# Nanobody substitutions at the interface with a Leptospira ASCH domain-containing protein

The target is an ASCH domain-containing protein from Leptospira.

Target sequence: MILSFRKYIQYLGPTSFKEKILAGEKIHSIRRDEKDRWRSGRKIQMAYGVRTKYYECFASPLCSGAEKIKIKWTGRDYKLPLGSIPEIFIEGKKLSYEECEELSQNDGFESFSDFCIYFDHDFEGKIIHWTEKRYSK

Starting nanobody, numbered sequentially along the chain: DVQLVESGGGLVQAGGSLRLSCAASGFTSKSGNMYWGRQAPGKGREWVSGIRGRGSYIYYADSVKGRFTISRDNAKNTLYLQMNNLKPEDTALYYCARNRNDSGALFYWGQGTQVTVSS

Modelled complex:
């Protein structure tokens, strides 16, 4: 199954996600998965340029599992989080601030504030894993 | 104490120009990421422009590209937004922000400066 990656994120610039994945710094990806298609044993075809002539599959690990994630922007302004922090739940467990920083860096962002520049809205989906790292249990 | 103070807002006619300033104080680093955001009446808040590091990456919202220019003076620890060809839809409270990487808050914020563009 193809998992497409951005080379560029508005407001953050170049992502370097390929390099971070190959270096073991980006160890998961967060995606909508309403049909529960990502599960242990599924081949992940990691690619740039999907549906273009510049298509590049740069890695093909096995999915090691998925964890449910929910991002809730309660408070004043979820698009510009003025004095608020979103709540993040993984398999129903609310993360501490330190766990939010760990999640963000493991997903390839420099910090939780950069993560929140990208995930600037309520979100529900899956953490797609290709390592043994888990946030629940 | 860290502080961000915006100035330069006001009332201007459509097609006019304004220059916003954000004076930053109390920060130990002069190379932090800095941003302009705005909130229009009856709308959600949005990012307008940002400058990362010492200017290595600059971005603009599509609605302001070609009209607004962000800059910073690291010696004065001041962020600027030059706003040209202003439109009524640019009417908003404008505020600056800086990443806050070592606490439960995501950003340091100013209190904002009002920009009102009459048609």
């Amino acid at each position: 199954m193809i998992l497409s990656f951005r080379k560029y994120i508005q407001y953050l610039g170049p992502t370097s996600f390929k390099e971070k994945i190959l270096a073991g710094e980006k160890i998961h990806s967060i995606r909508r998965d309403e049909k529960d298609r990502w599960r242990s044993g599924r081949k992940i075809q990691m690619a740039y340029g999907v549906r273009t002539k510049y298509y590049e599959c740069f890695a093909s690990p096995l999915c090691s599992g998925a964890e449910k994630i929910k991002i809730k922007w309660t408070g004043r302004d979820y698009k510009l989080p003025l004095g608020s922090i979103p709540e993040i739940f993984i398999e129903g467990k609310k993360l501490s601030y330190e766990e939010c920083e760990e999640l963000s860096q493991n997903d390839g962002f420099e910090s939780f504030s950069d993560f929140c520049i990208y995930f600037d809205h309520d979100f529900e989906g899956k953490i797609i894993h290709w390592t043994e790292k888990r946030y629940s249990k | 104490d860290v502080q961000l103070v915006e100035s330069g807002g006001g009332l201007v006619q459509a097609g006019g120009s304004l220059r916003l300033s954000c004076a930053a104080s109390g920060f130990t680093s002069k190379s932090g990421n800095m941003y302009w955001g705005r909130q229009a009446p009856g709308k959600g808040r949005e990012w307008v422009s940002g400058i990362r590091g010492r200017g290595s990456y600059i971005y603009y919202a599509d609605s302001v590209k070609g009209r607004f220019t962000i800059s910073r003076d690291n010696a004065k620890n001041t962020l600027y937004l030059q706003m040209n060809n202003l439109k009524p839809e640019d009417t908003a409270l404008y505020y600056c922000a800086r990443n806050r990487n070592d606490s439960g808050a995501l950003f340091y914020w100013g209190q904002g400066t009002q920009v009102t563009v009459s048609s």

All structures and outcomes described here are computed predictions, and none has been measured in an experiment.

## CDR2 and the base of CDR3

Trial 1 makes Y57I+N99Y in the starting nanobody and is predicted to impair binding severely. In CDR2, Y57 lies against target Y8, Y11, L12 and G13 and hydrogen-bonds to that Y8, while N99 in CDR3 hydrogen-bonds to target S113. The variant has no reliable placement on the target, so its contacts cannot be read, and the damage could come from either substitution. The start remains the incumbent.

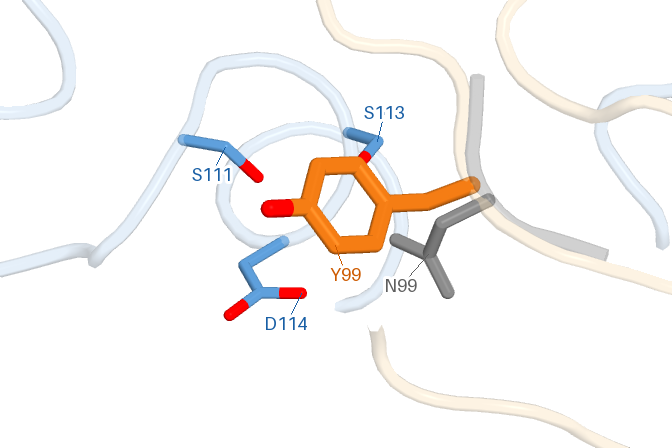
Binder N99Y is shown near target S111, S113 and D114, with the old side chain gray, the new one orange and target residues blue. Only one of the repeated predictions is pictured each time, with dashes for its possible hydrogen bonds; only those that persist from model to model count as bonds in the text.

Trial 2 tests Y57I alone, which is enough to impair predicted binding severely. Again no dependable pose emerges. Isoleucine is hydrophobic, but it has neither tyrosine's flat ring nor its hydroxyl, and a short, branched side chain probably covers this stretch of target loop poorly.

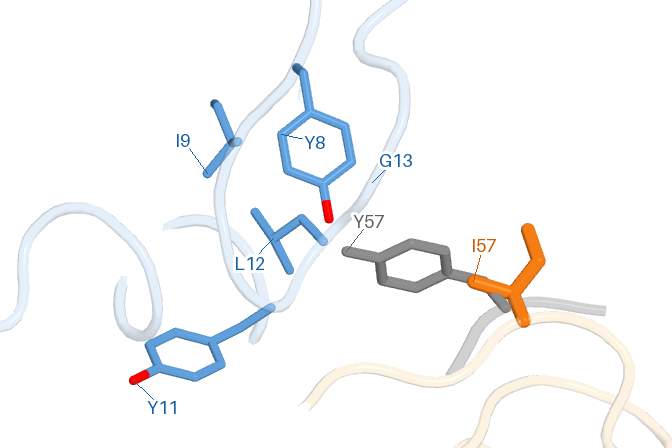
Y57I is laid onto the earlier design's pose, beside target Y8, Y11, L12 and G13.

In trial 3, Y59R+N99E is predicted to impair binding greatly. In the incumbent, Y59 of CDR2 rests on target Y11, and N99 bonds to target S113. The variant cannot be placed with confidence. A glutamate close to target D114 might be repelled, though the loss of the ring at binder position 59 could also matter.

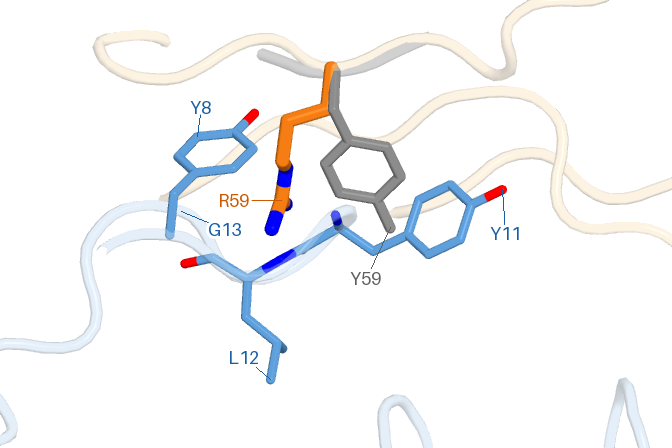
Y59R is overlaid on the earlier design's pose, with target Y8, Y11, L12 and G13.

## The CDR3 tip and side chains in CDR1 and CDR2

Trial 4, K30S+S103P, is predicted to improve binding. Position 30 in CDR1 makes no lasting target contact as either residue. In CDR3, S103 only grazes target Y97, whereas proline settles against it. Hydrogen bonds also appear from binder R52 to the backbone of target L12 and from binder N101 to target S111. Proline rings pair well with aromatic side chains and restrict the backbone, which may help here. Both substitutions pass into the new incumbent.

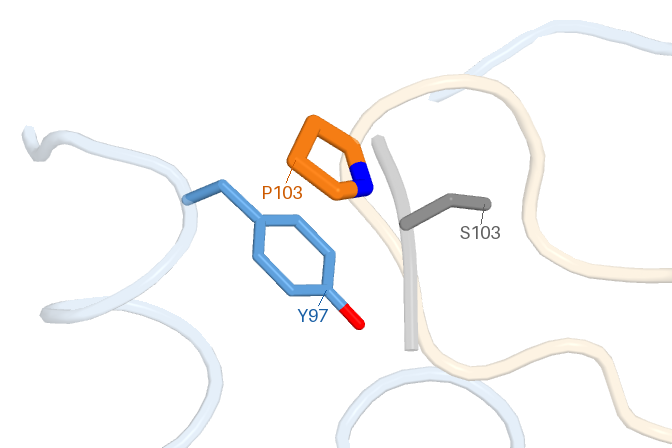
Binder S103P is shown next to target Y97.

With Y35K+Y59F, trial 5 leaves predicted binding about the same. Y35 in CDR1 leans on target I117, which the lysine hardly reaches. F59 stays on target Y11 but gives up the tyrosine's hydrogen bond and packing with target Q10. CDR3 also adjusts: binder N99 and N101 lose their hydrogen bonds, while the backbones of R100 and L106 gain bonds to target S113. These changes may offset one another, and the incumbent stays.

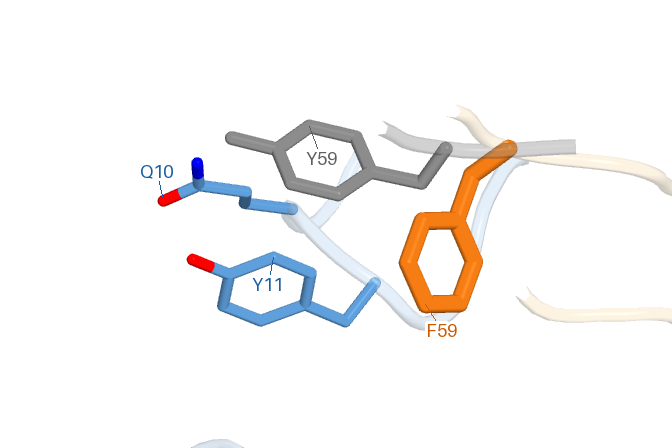
Binder Y59F appears with target Q10 and Y11.

Trial 6 introduces G104T in CDR3, and the substitution is predicted to improve binding. Glycine has no steady target contact, threonine only brushes target I85, and the bond from binder N101 to target S111 disappears. The contacts do not explain the gain, though replacing a flexible glycine may steady the loop. T104 is carried forward.

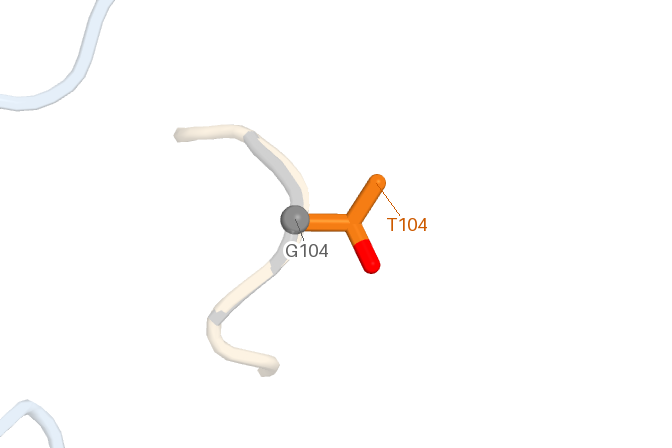
Binder G104T is shown with no target residue close enough to draw.

## The flanks of CDR3 and position 30 in CDR1

R100T+L106Y, in trial 7, is predicted to impair binding sharply. R100 only skims target Y97 and S113, but L106 nestles among target W73, P81, I85, F112, S113 and C116, a largely hydrophobic pocket. The variant has no trustworthy pose. Tyrosine may be too large and polar for that pocket, although R100T cannot be excluded as a cause.

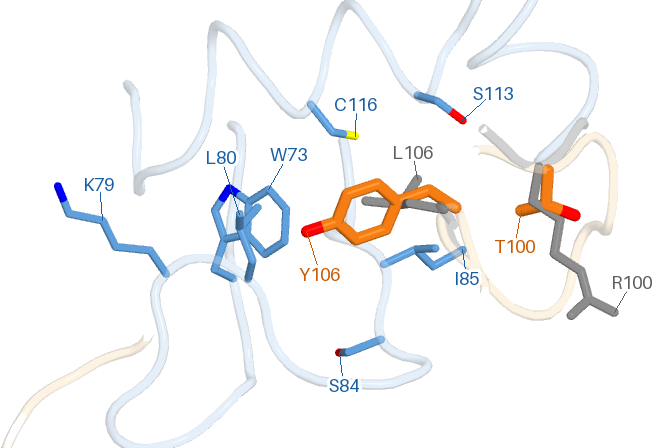
Binder R100T+L106Y is shown with target residues including W73, I85, S113 and C116.

Trial 8 makes N99D+R100N and is also predicted to impair binding greatly. In the incumbent, N99 hydrogen-bonds to target S113 and D114. Aspartate has nearly the same shape, but it lacks the amide donor and puts a negative charge beside that D114, so repulsion is a plausible cause. N100 keeps only a faint contact with target Y97. Elsewhere, binder R52 loses target L12, and L106 loses target W73 while gaining a backbone bond to target S113.

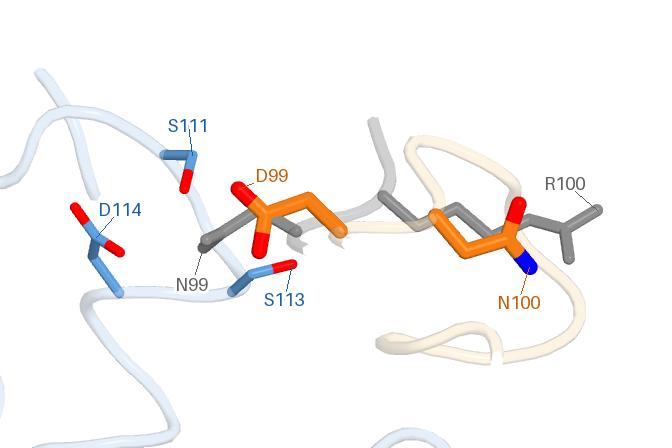
Binder N99D+R100N is drawn beside target S111, S113 and D114.

Trial 9 restores the starting lysine with S30K, and predicted binding is essentially unchanged. Neither side chain holds a contact with the target. This suggests that S103P supplies the gain in trial 4. The incumbent keeps S30.

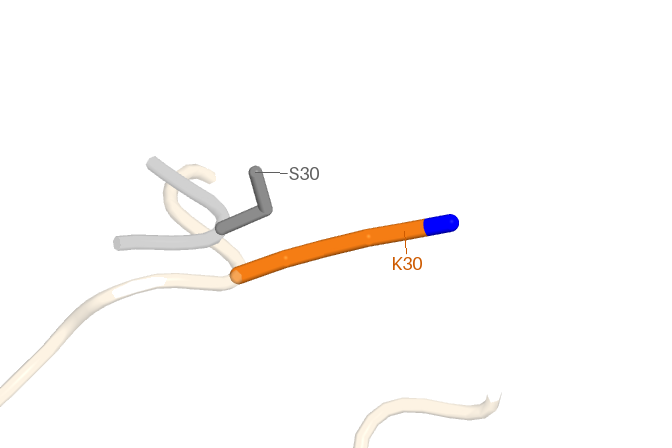
Binder S30K appears alone, with no target residue near enough to include.

In trial 10, L106I is predicted to impair binding severely. Isoleucine still meets target W73, I85, F112 and C116, but no longer target P81 or S113. Hydrogen bonds also vanish farther away: binder N33 to target E110, R52 to the target L12 backbone, and N99 to target D114. Since the two side chains are isomers, shape is the likely issue. Branching next to the backbone may change how the loop sits in the pocket and shift the rest of the nanobody.

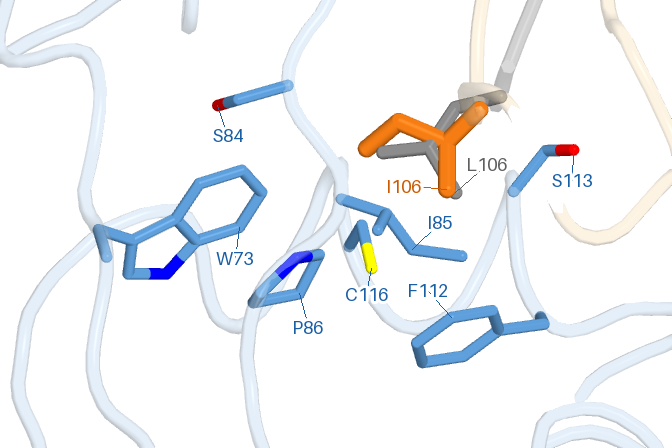
Binder L106I is shown among target W73, I85, F112, S113 and C116.

## CDR3 along the target helices, and its neighboring loops

Trial 11 combines G55V+N101Y and is predicted to improve binding. Position 55 in CDR2 has no stable target contact before or after. N101 only grazes target Y97, E101 and S111, whereas binder Y101 lies against target S111 and bonds through its backbone to target Y97. A better seated CDR3 is the natural reading, but an indirect contribution from V55 remains possible. Both substitutions join the incumbent.

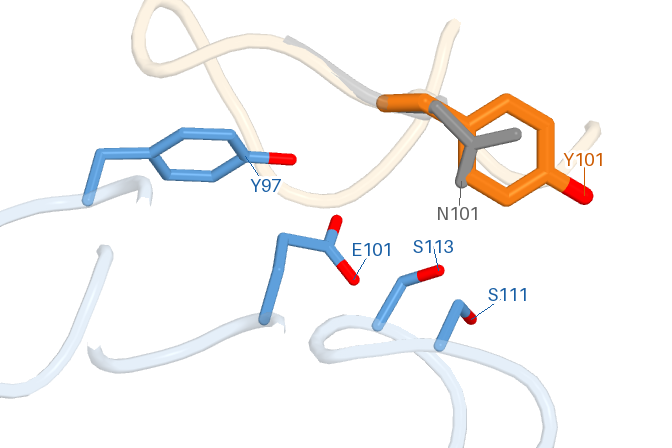
Binder N101Y is shown with target Y97, E101, S111 and S113.

For D102Q+L106I, trial 12 predicts greatly impaired binding. Position 102 keeps its backbone hydrogen bond to target Y97, an interaction that needs no particular side chain. I106 loses target W73, and binder Y101 loses its own bond to target Y97. Given trial 10, isoleucine is the likelier cause, and the effect of D102Q stays unresolved.

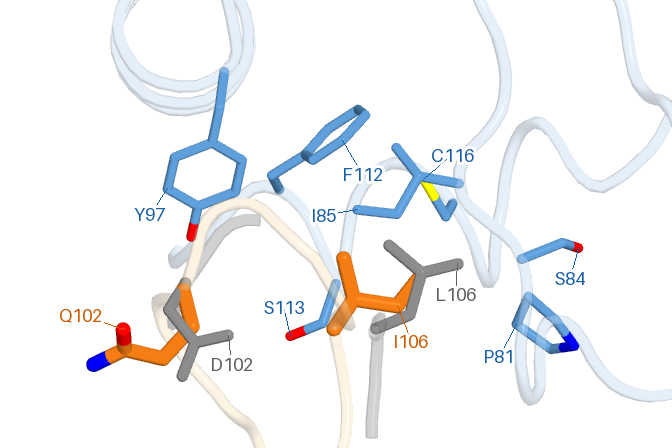
Binder D102Q+L106I appears with target residues including I85, Y97, F112 and C116.

Trial 13, N33Y+L106S, is predicted to impair binding drastically. N33 in CDR1 hydrogen-bonds to target E110 and L106 occupies the hydrophobic pocket, but the variant finds no reliable pose. Serine would probably leave the pocket underfilled, and tyrosine may not fit where the smaller amide makes its bond. The trial does not separate these effects.

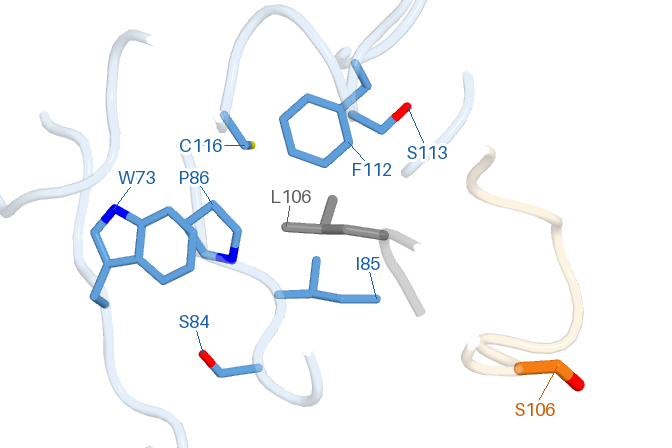
L106S is laid onto the earlier design's pose, among target W73, I85, F112 and C116.

The Y57T+P103G pair of trial 14 is predicted to impair binding. Y57 now spans target L12, G13 and P14, of which threonine reaches only P14. Glycine trades proline's packing on target Y97 for glancing contacts with target I85 and Y97, and binder D102 loses its backbone bond to that tyrosine. Each substitution removes a ring from the interface, so both may contribute.

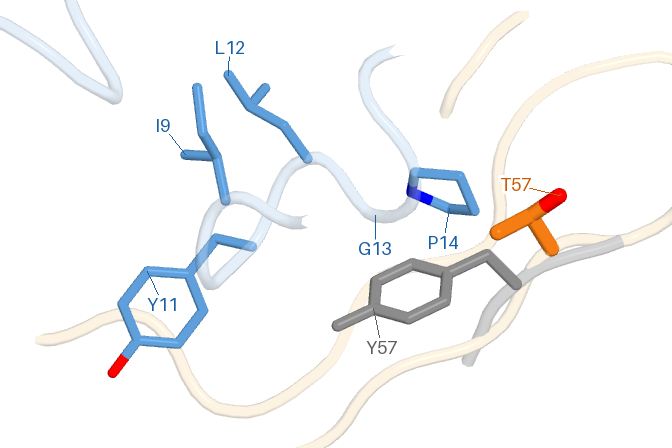
Binder Y57T is shown beside target I9, Y11, L12, G13 and P14.

## Around target S113, D114 and I117

In trial 15, Y35T+N99I is predicted to impair binding severely. The incumbent's Y35 rests on target I117 and its N99 bonds to target S113 and D114, while the variant's placement is too uncertain to read. An isoleucine side chain cannot form those bonds. Because trial 5 tolerates losing Y35, suspicion falls on N99I, although threonine at position 35 need not behave like lysine.

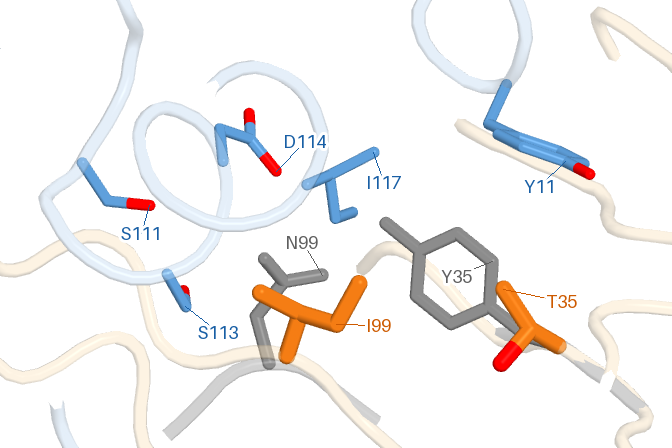
Y35T+N99I is overlaid on the earlier design's pose, with target Y11, S111, S113, D114 and I117.

Trial 16 makes N99R+R100S, which is predicted to impair binding greatly. Arginine might seem a good partner for target D114, but it instead bonds to and lies against target S111, giving up asparagine's bonds. S100 just grazes target Y97. Binder Y101 loses its packing on target S111, and both Y101 and D102 lose their backbone bonds to target Y97. The long arginine may be displacing the loop, though R100S could contribute.

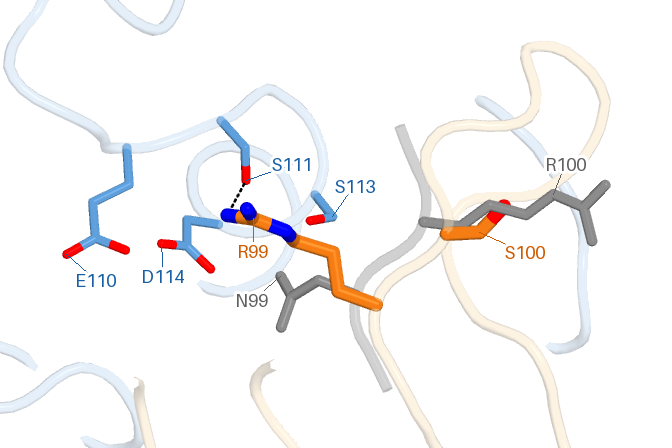
Binder N99R+R100S is drawn with target E110, S111, S113 and D114.

With P103A+F107Y, trial 17 is predicted to impair binding sharply. Alanine still sits against target Y97. F107 in CDR3 touches target S113 and I117, but tyrosine keeps only S113. Binder R45 also loses target L82, and the bonds from R52 to target L12 and from Y101 to target Y97 disappear. The added hydroxyl may be hard to accommodate, the loop may loosen without proline, or both.

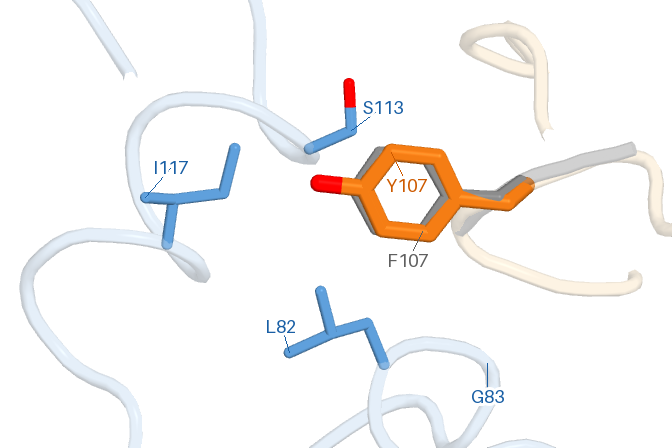
Binder F107Y is shown near target L82, G83, S113 and I117.

## The interface as a whole

The best design is the incumbent from trial 11. It carries K30S+G55V+N101Y+S103P+G104T, which together are predicted to improve binding greatly over the start, and its interface is modelled with confidence.

Final sequence: DVQLVESGGGLVQAGGSLRLSCAASGFTSSSGNMYWGRQAPGKGREWVSGIRGRVSYIYYADSVKGRFTISRDNAKNTLYLQMNNLKPEDTALYYCARNRYDPTALFYWGQGTQVTVSS

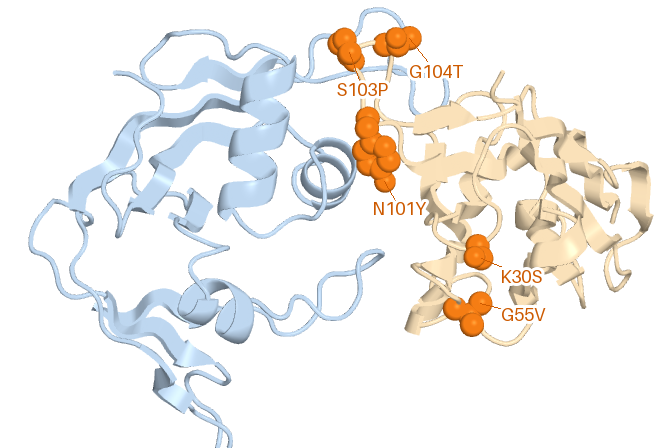
The final complex is shown with the target pale blue, the binder pale orange and the side chains that differ from the start as orange spheres.

The predictions favor a binder that places leucine 106 in the pocket formed by target W73, I85, F112 and C116, with phenylalanine 107 on target I117. Beside these, they favor a compact, neutral asparagine at 99, bonding to target S113 and D114. Every replacement there fares badly, although each comes with a second substitution. At the CDR3 tip they prefer Y101, P103 and T104, with the loop lying along target Y97.

In CDR2, they favor tyrosine 57 over the target loop from L12 to P14. The model also pairs binder R52 with target E110 and D114 and sets framework R45, W47 and W109 against target L82, though no trial varies these residues. Binder position 30 accepts serine or lysine, and Y35K+Y59F is tolerated as a pair.

The predictions argue most clearly against isoleucine at 57 or 106. On the weaker evidence of paired substitutions, they also disfavor charged, bulky or hydrophobic residues at 99, serine or tyrosine at 106, tyrosine at 107, and removing the proline at 103.